Side-chain swaps in an antibody against a Lachnospiraceae cofactor biosynthesis protein

A methionine on a target loop, surrounded by VL framework side chains, was the most distinctive residue of this site. Acidic loops and a stretch of strand made up much of the rest. The target was a dinitrogenase iron-molybdenum cofactor biosynthesis domain-containing protein from Lachnospiraceae, and the binder was an antibody Fv.

Target sequence: MKKIAITVNNENDNIYWQFGHCPRFKVFEVNDENHIVSYGYLPAGDDQGGQKLEAMVQNDVSVIISEGMGPGVVDKIEEEGLSIDVYAGVKGKADDAIIKYLAGMLEDDLLTVH

Starting design: VH: EVQLVESGGGLVQPKGSLKLSCAASGFTFSKREMNWVRQAPGKGLEWVARIRPKTSNYVTYYADSVKDRFTISRDDSQSMLYLQMNNLKTEDTAMYYCVRDIAGYWGQGTSVTVSS VL: DIQMTQSPASLSASVGETVTITCRASGNIGYNLAWFQQKQGKSPQLLVYNAFDLKDGVPSRFSGSGSGTQYSLKINSLQPEDFGSYYCQHGYTTPLTFGGGTKLEIK

Computed backbone of the complex, before any changes:
């Protein structure tokens, strides 16, 4: 089983513009055949990116998808040896992004990190 | 630009062995699922094997036709995909393609011929 | 294992015509279907993924449709460069099987 967290706003499942300030995550649980088994929402905690990354680790999230991603979060993942893949520069609805990710068509665009 | 370059194909006798390589560039190799797909001369496409990324514990999958004879592996530090082929049969004669993810990007292929 | 039955096996059409190629899966694949074009002597190239979504750079005259076990690729206003072989593949569960292919010949 694998968990993919996507930043979303409070009102709908549009991807939030930045990881560090997102109000919540839509978290998809996916089996070893990449089938979506379930999904739920995870509150993101306070406005600090470090608390949000800790929540990802505590919930066994292995993939983070967002529009914006601070370089400090990416650096911390590397420094701590966390088994988390990051996809940045992603816009639109979370449900469209997860389908694109599972098809292998979601590109990694770290140049859009905010 | 995504590039996948296969190598290591050639002529081999039945029951022989061969190791194929695929050099990847233009993307973060370590996050991608990788596959081998083959095409016998004048025939259709056949999926051969899949290996998942490190975050999915490098889980491997094989077509029944190659199970226990072929081993897919990867070296993320060198961005290389491999296919070790043992106990080769004439039915394994094909062009072998390196494929990123389920189907999105294909290499040019490397030819394997198994013949006495 | 899920098998893909692709039809027709071959098709001949004139420039400007609209053609449709179909694939039937032996079980529900949940829109996990891709379409590929292969020109003679070349690698396959992705046209459509997730049943409906065109890969970037693919002309809008290509479109995918379907649900459950039945899927189609439609090519509107056929062009000379569209000749070649076409394959479907499901990505739902291993083995990730392909259809038998369709050879499209332009008159």
């Amino acid at each position: 089983m694998k968990k993919i967290a996507i930043t979303v706003n409070n009102e709908n499942d549009n991807i939030y513009w930045q990881f560090g300030h997102c109000p919540r995550f839509k978290v998809f649980e996916v089996n070893d055949e990449n089938h979506i088994v379930s999904y739920g929402y995870l509150p993101a905690g306070d406005d600090q990116g470090g608390q949000k990354l800790e929540a990802m680790v505590q919930n066994d999230v292995s993939v983070i998808i967002s529009e914006g991603m601070g370089p400090g979060v990416v650096d911390k993942i590397e420094e701590e040896g966390l088994s988390i893949d990051v996809y940045a520069g992603v816009k639109g609805k979370a449900d469209d992004a997860i389908i694109k990710y599972l098809a292998g068509m979601l590109e990694d665009d770290l140049l859009t990190v905010h | 630009e995504v590039q996948l370059v296969e190598s290591g194909g050639g002529l081999v006798q039945p029951k022989g062995s061969l190791k194929l390589s695929c050099a990847a560039s233009g993307f973060t190799f370590s996050k991608r699922e990788m596959n081998w797909v083959r095409q016998a001369p004048g025939k259709g496409l056949e999926w051969v094997a899949r290996i998942r990324p490190k975050t999915s514990n490098y889980v491997t999958y094989y077509a029944d036709s190659v199970k226990d004879r072929f081993t897919i592996s990867r070296d993320d530090s060198q961005s290389m995909l491999y296919l070790q082929m043992n106990n080769l049969k004439t039915e394994d004669t094909a062009m072998y393609y390196c494929v990123r993810d389920i189907a999105g990007y294909w290499g040019q292929g490397t030819s394997v011929t198994v013949s006495s | 294992d899920i098998q893909m039955t692709q039809s027709p096996a071959s098709l001949s059409a004139s420039v400007g015509e609209t053609v449709t190629i179909t694939c039937r899966a032996s079980g529900n694949i949940g829109y996990n279907l891709a379409w590929f074009q292969q020109k003679q002597g070349k690698s396959p190239q992705l046209l459509v993924y997730n049943a409906f979504d065109l890969k970037d750079g693919v002309p809008s005259r290509f479109s995918g449709s379907g649900s459950g076990t039945q899927y189609s690729l439609k090519i509107n206003s056929l062009q000379p460069e569209d000749f070649g072989s076409y394959y479907c593949q499901h990505g739902y569960t291993t083995p990730l099987t392909f259809g038998g292919g369709t050879k499209l010949e332009i008159k």

All structures and binding effects came from evaluating computer models, and none was measured. Numbering runs sequentially along each chain, with antibody residues marked VH or VL.

The first variant carried VH T55→Y in CDR-H2, where threonine rested against target S83 and hydrogen-bonded to target D85. The calculation strongly disfavored it. No reliable complex emerged, perhaps because the ring was too bulky for the threonine's space, and the starting design was kept.

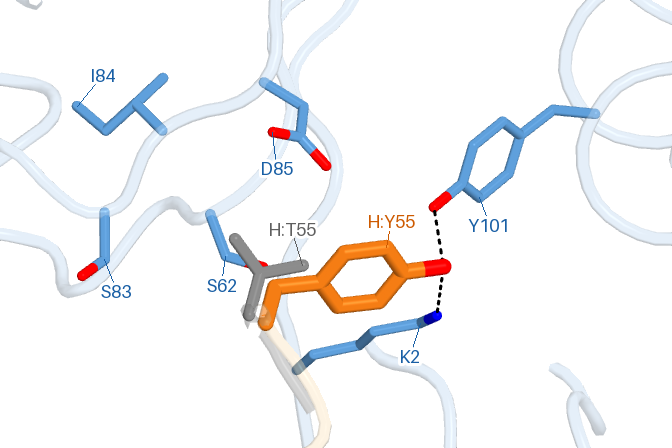
VH T55→Y near target K2, S83 and D85, with the old side chain gray, the new one orange and target residues blue. In every panel, a dashed line is a polar contact in that particular model; some don't hold up in repeat predictions, and the text doesn't count them.

Next came VH K31→Y + VH T55→S. The CDR-H1 lysine lay against target D85, Y87 and D108, formed a salt bridge with D108 and hydrogen-bonded to the V86 backbone, while the threonine touched target S83 and D85. Predicted affinity rose, making this the best design so far. VH Y31 kept the packing and the backbone bond without the salt bridge, and VH S55 hydrogen-bonded to target K2. Elsewhere, VH R50 gained a salt bridge to target E33, VH R52 lost its packing and salt bridge with target D32, and VH E33 lost its bond to target N34. A flat ring may have covered the target strand better, though this variant alone could not separate the swaps.

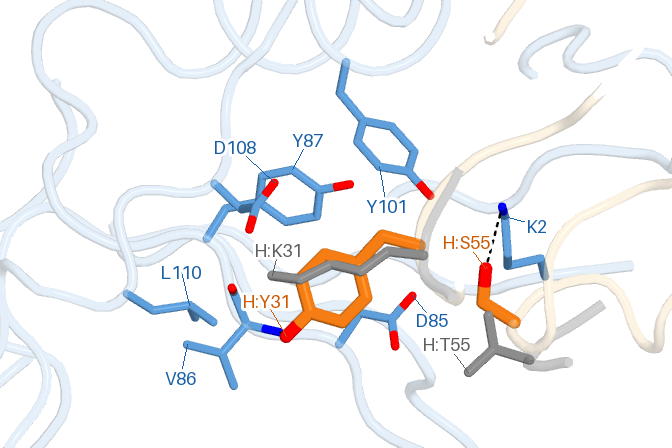
VH K31→Y + VH T55→S with target K2, D85, V86, Y87 and D108.

On that background, VH K54→Y replaced a CDR-H2 lysine that had no lasting contact with the target. The swap was predicted to be very harmful and was dropped. The antibody could not be placed with confidence, which the old contacts did not explain, although losing a positive charge near target D85 may have mattered.

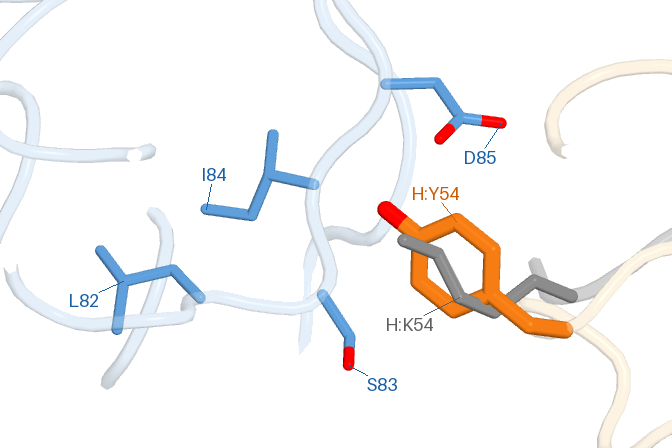
VH K54→Y near target S83 and D85, overlaid on the earlier design's pose.

VH Y31→F + VH Y105→I + VL Y92→P changed three tyrosines. The first covered target D85, Y87 and D108, the second grazed target E107 from CDR-H3, and the third, in CDR-L3, held target H35 through packing and a backbone hydrogen bond. This variant was expected to be a much weaker binder and was discarded. Its binding mode was uncertain. Proline restricts the backbone and lacks an amide hydrogen, so it may have disturbed the hold on target H35, but any of the swaps could have contributed.

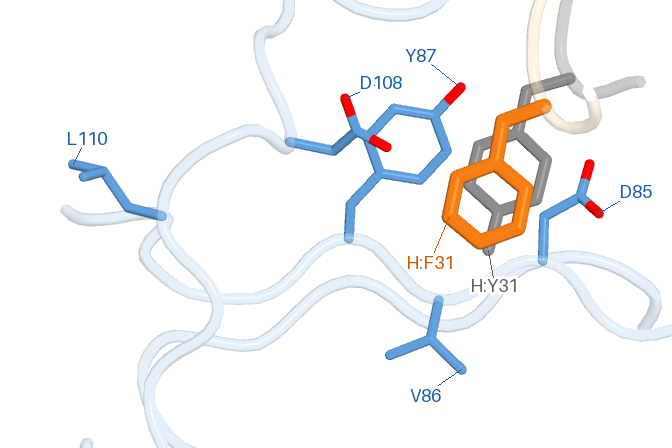
VH Y31→F with target D85, V86, Y87 and D108.

Another variant combined VH Y31→H + VH R52→W + VL Y49→M. Besides the tyrosine over the target strand, it replaced a CDR-H2 arginine that sat near target K2 and bonded to target N34 and the D32 backbone, and a framework tyrosine that leaned on target A103 and M105. Predicted affinity fell sharply, and none of the swaps was kept. No dependable structure resulted. Any relief of charge repulsion near target K2 was presumably outweighed by lost hydrogen bonds or poorer fit.

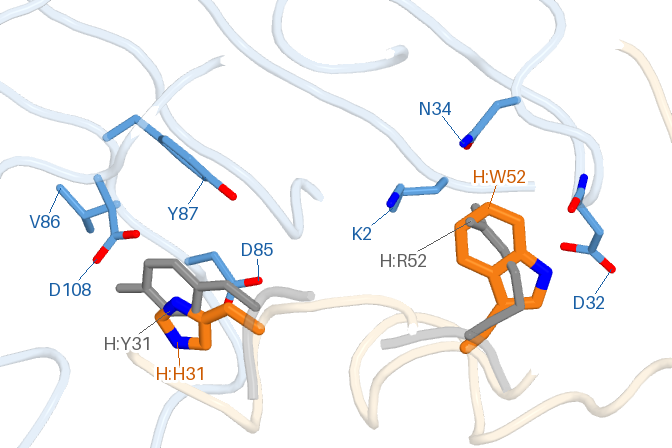
VH Y31→H + VH R52→W near target D32, N34, D85 and Y87, overlaid on the earlier design's pose.

VH Y31→F + VH R100→Y removed the hydroxyl from the ring beside target Y87, along with a CDR-H3 arginine that paired with target E107 and bonded to the target G104 backbone. The modelled interaction became far weaker, so the pair was set aside. There was no trustworthy pose to inspect. Loss of the salt bridge was a plausible cause, but the phenylalanine was never tested alone and could not be cleared.

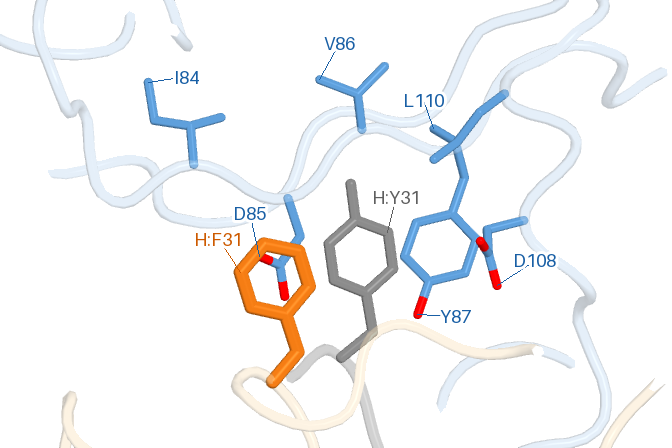
VH Y31→F beside target D85, Y87 and D108, overlaid on the earlier design's pose.

In VH Y31→P + VH S55→A + VL Y49→S, the outgoing residues had respectively covered the target strand, bonded to target K2 and touched target A103 and M105. The combination was heavily disfavored by the calculation and went no further. The model found no convincing placement, possibly because two rings and a hydrogen-bonding serine had gone at once.

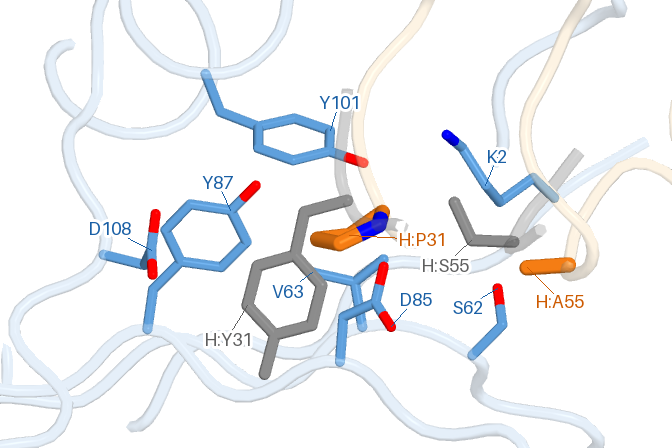
VH Y31→P + VH S55→A near target K2, D85 and Y87, overlaid on the earlier design's pose.

The single swap VH T28→H altered a CDR-H1 threonine that hydrogen-bonded to target D108. It was predicted to be helpful and joined VH Y31 and VH S55 in the best design so far. Histidine kept a bond to target D108 and also packed against that residue and target L111. Its polar ring probably added contact surface while still satisfying the aspartate.

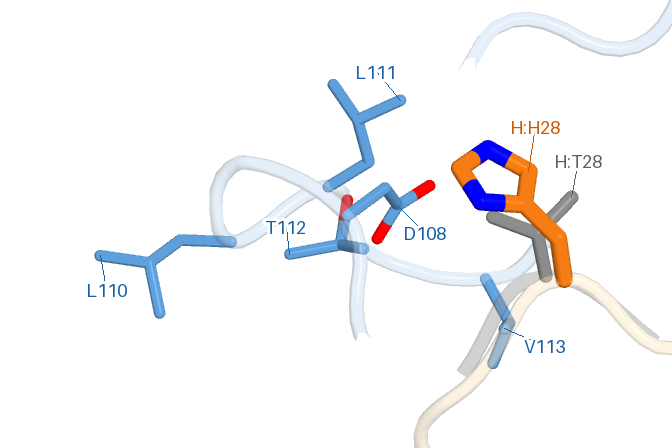
VH T28→H with target D108, L110 and L111.

VH S55→R + VL Y92→D then put charges in place of the serine bonded to target K2 and the tyrosine lying on target H35. Predicted affinity dropped steeply, and both swaps were rejected. With the complex poorly defined, the cause could only be inferred: arginine may have crowded and repelled target K2, while aspartate removed a ring and brought negative charge near target E33.

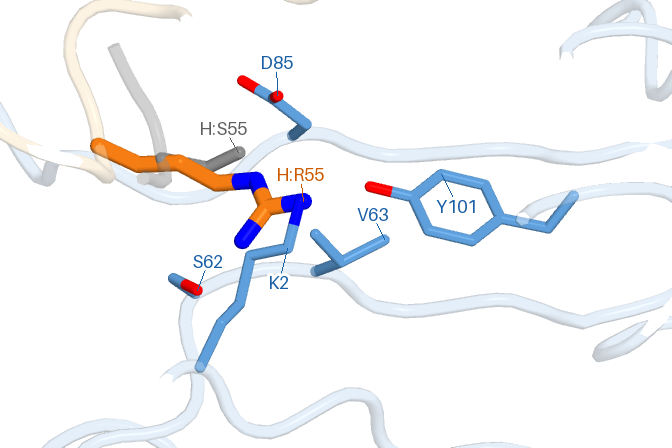
VH S55→R near target K2, S62 and D85, overlaid on the earlier design's pose.

VL Y49→K exchanged only the framework tyrosine, which at this stage rested on target M105. The result was expected to bind much more weakly, so tyrosine stayed. No clear binding mode remained. Methionine packs well against aromatic faces, and a flexible, charged lysine was probably a poor substitute.

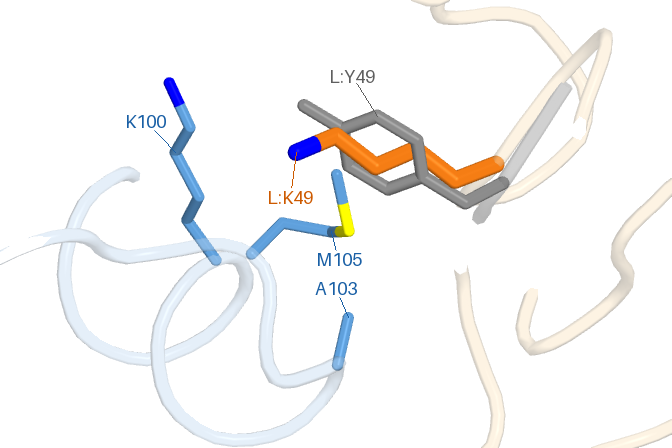
VL Y49→K near target K100, A103 and M105, overlaid on the earlier design's pose.

With VH H28→I + VL Y92→T, the residues replaced were the histidine touching target D108 and L111 and the tyrosine holding target H35. Together the swaps were predicted to be very harmful, and neither was retained. VH I28 packed against target D108 and L110 and bonded to D108 through its backbone, but VL T92 only brushed target E33, N34 and H35. New packing of VH I102 and VL Y49 on target A103 did not compensate. The loosened grip on target H35, the missing histidine ring or both may have been responsible.

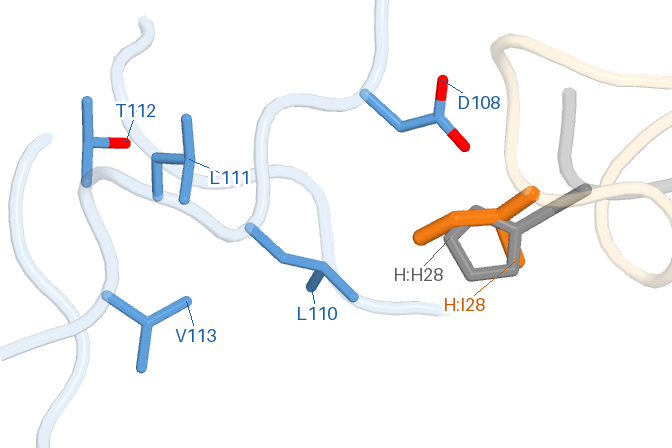
VH H28→I with target D108, L110 and L111.

VH Y31→K restored the starting residue where tyrosine lay on target D85 and Y87 and bonded to the V86 backbone. The modelled interaction got much weaker, and tyrosine remained. Lysine had regained its salt bridge to target D108, and VH R50 and VH R52 gained contacts with target D32, while VH S55 lost its bond to target K2. This reversal isolated the value of VH Y31, suggesting that aromatic packing on the strand mattered more than an ion pair, which must compete with water.

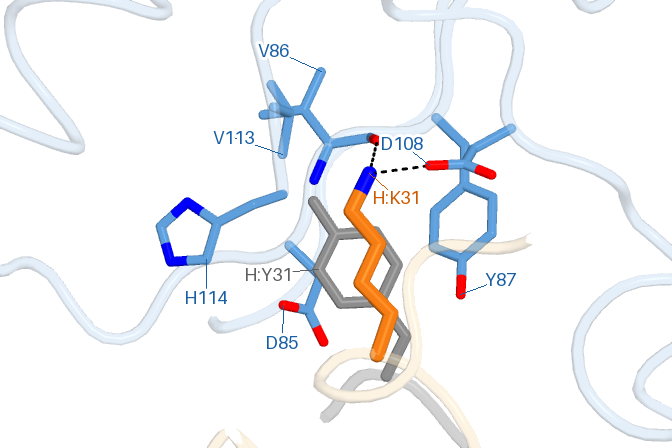
VH Y31→K with target D85, V86, Y87 and D108.

The next combination was VH M34→F + VH K54→R + VL T93→R. The CDR-H1 methionine had no persistent target contact, the lysine only skimmed target S83, and the CDR-L3 threonine just reached target E33. The calculation favored this variant, which became the best design so far. VH R54 formed a salt bridge with target D85, VL R93 lay against target E33, and VH F34 made no steady contact. Arginine's reach to target D85 was a plausible source of the gain, though an indirect effect of the phenylalanine was also possible.

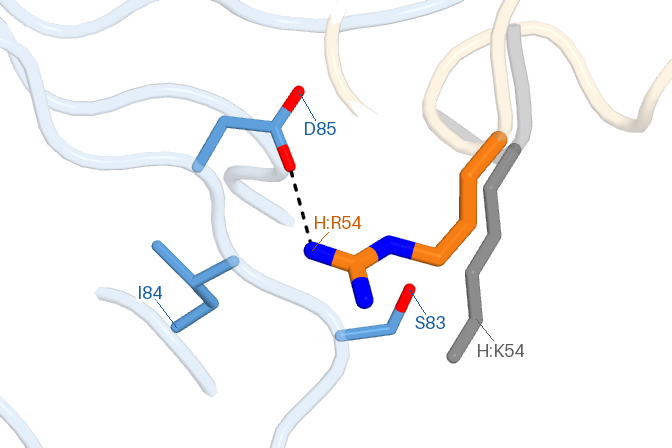
VH K54→R with target S83, I84 and D85.

VH R32→M + VH D101→L + VH G104→R followed. The CDR-H1 arginine bonded to the backbone of target G104 and L106 and formed salt bridges with target E107 and D108. In CDR-H3, the aspartate touched target G104 and the glycine lightly met target M105. A far weaker binder was predicted, and the swaps were abandoned. The model could not settle on a complex. Loss of the arginine's polar network seemed a likely cause, but crowding in CDR-H3 could not be excluded.

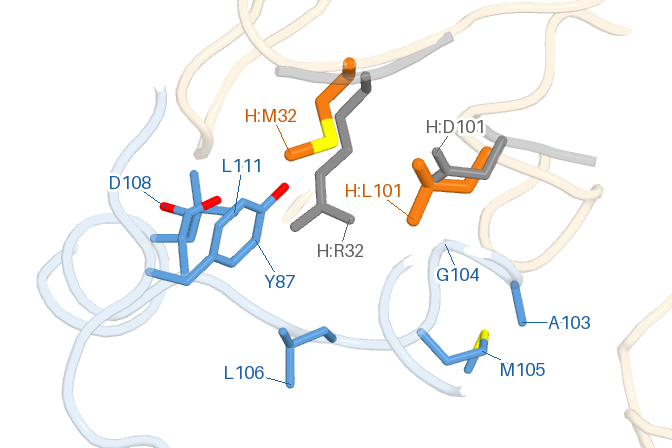
VH R32→M + VH D101→L near target G104, M105, L106 and D108, overlaid on the earlier design's pose.

VL R93→T returned threonine to the position where arginine lay along target E33. Predicted affinity was essentially unchanged, and the arginine version stayed as the best design so far. Threonine hydrogen-bonded to target E33, apparently an even trade. The earlier gain therefore probably came from VH R54, VH F34 or both.

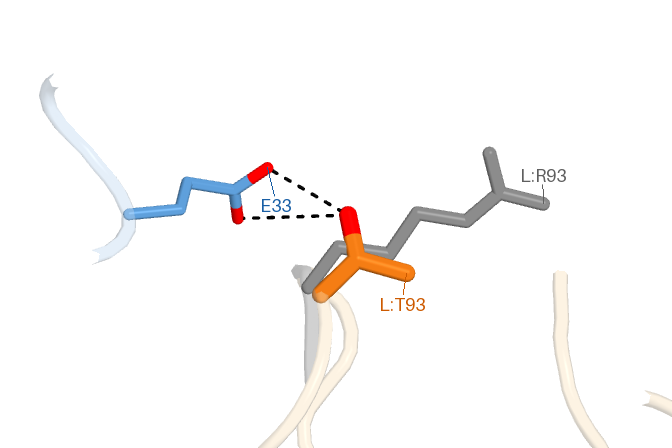
VL R93→T with target E33.

The best design overall carried VH T28→H + VH K31→Y + VH M34→F + VH K54→R + VH T55→S + VL T93→R and was expected to be a much stronger binder than the start, with a confidently modelled interface.

Final design: VH: EVQLVESGGGLVQPKGSLKLSCAASGFHFSYREFNWVRQAPGKGLEWVARIRPRSSNYVTYYADSVKDRFTISRDDSQSMLYLQMNNLKTEDTAMYYCVRDIAGYWGQGTSVTVSS VL: DIQMTQSPASLSASVGETVTITCRASGNIGYNLAWFQQKQGKSPQLLVYNAFDLKDGVPSRFSGSGSGTQYSLKINSLQPEDFGSYYCQHGYRTPLTFGGGTKLEIK

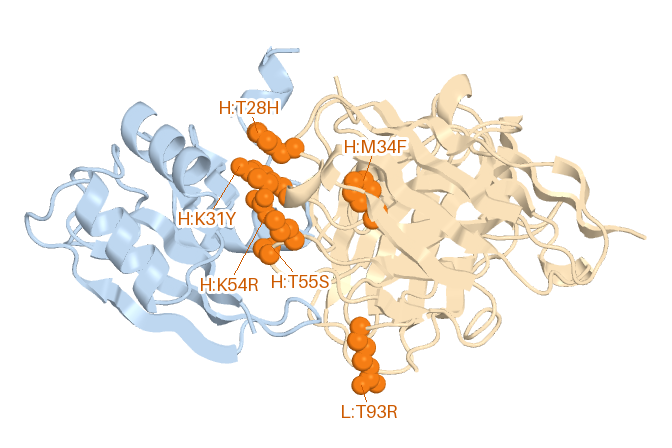
The whole final complex, with the target pale blue, the binder pale orange and side chains that differ from the start as orange spheres.

Against this target, the predictions most clearly favored tyrosine at VH 31 over target D85 and Y87, histidine at VH 28 beside target D108, and tyrosine at VL 49 against target M105, each supported by a single swap. They also favored a positive side chain at VH 54 near target D85 and a small hydroxyl-bearing one at VH 55 near target K2, although arginine and serine each arrived with other swaps. Evidence from combinations alone pointed to keeping the arginines at VH 32, 52 and 100 against the target's acidic loops, and a ring at VL 92 on target H35. VL 93 accepted either arginine or threonine. The calculations argued against bulky rings in CDR-H2, against removing the interface tyrosines, and against trading the ring at VH 31 for a salt bridge.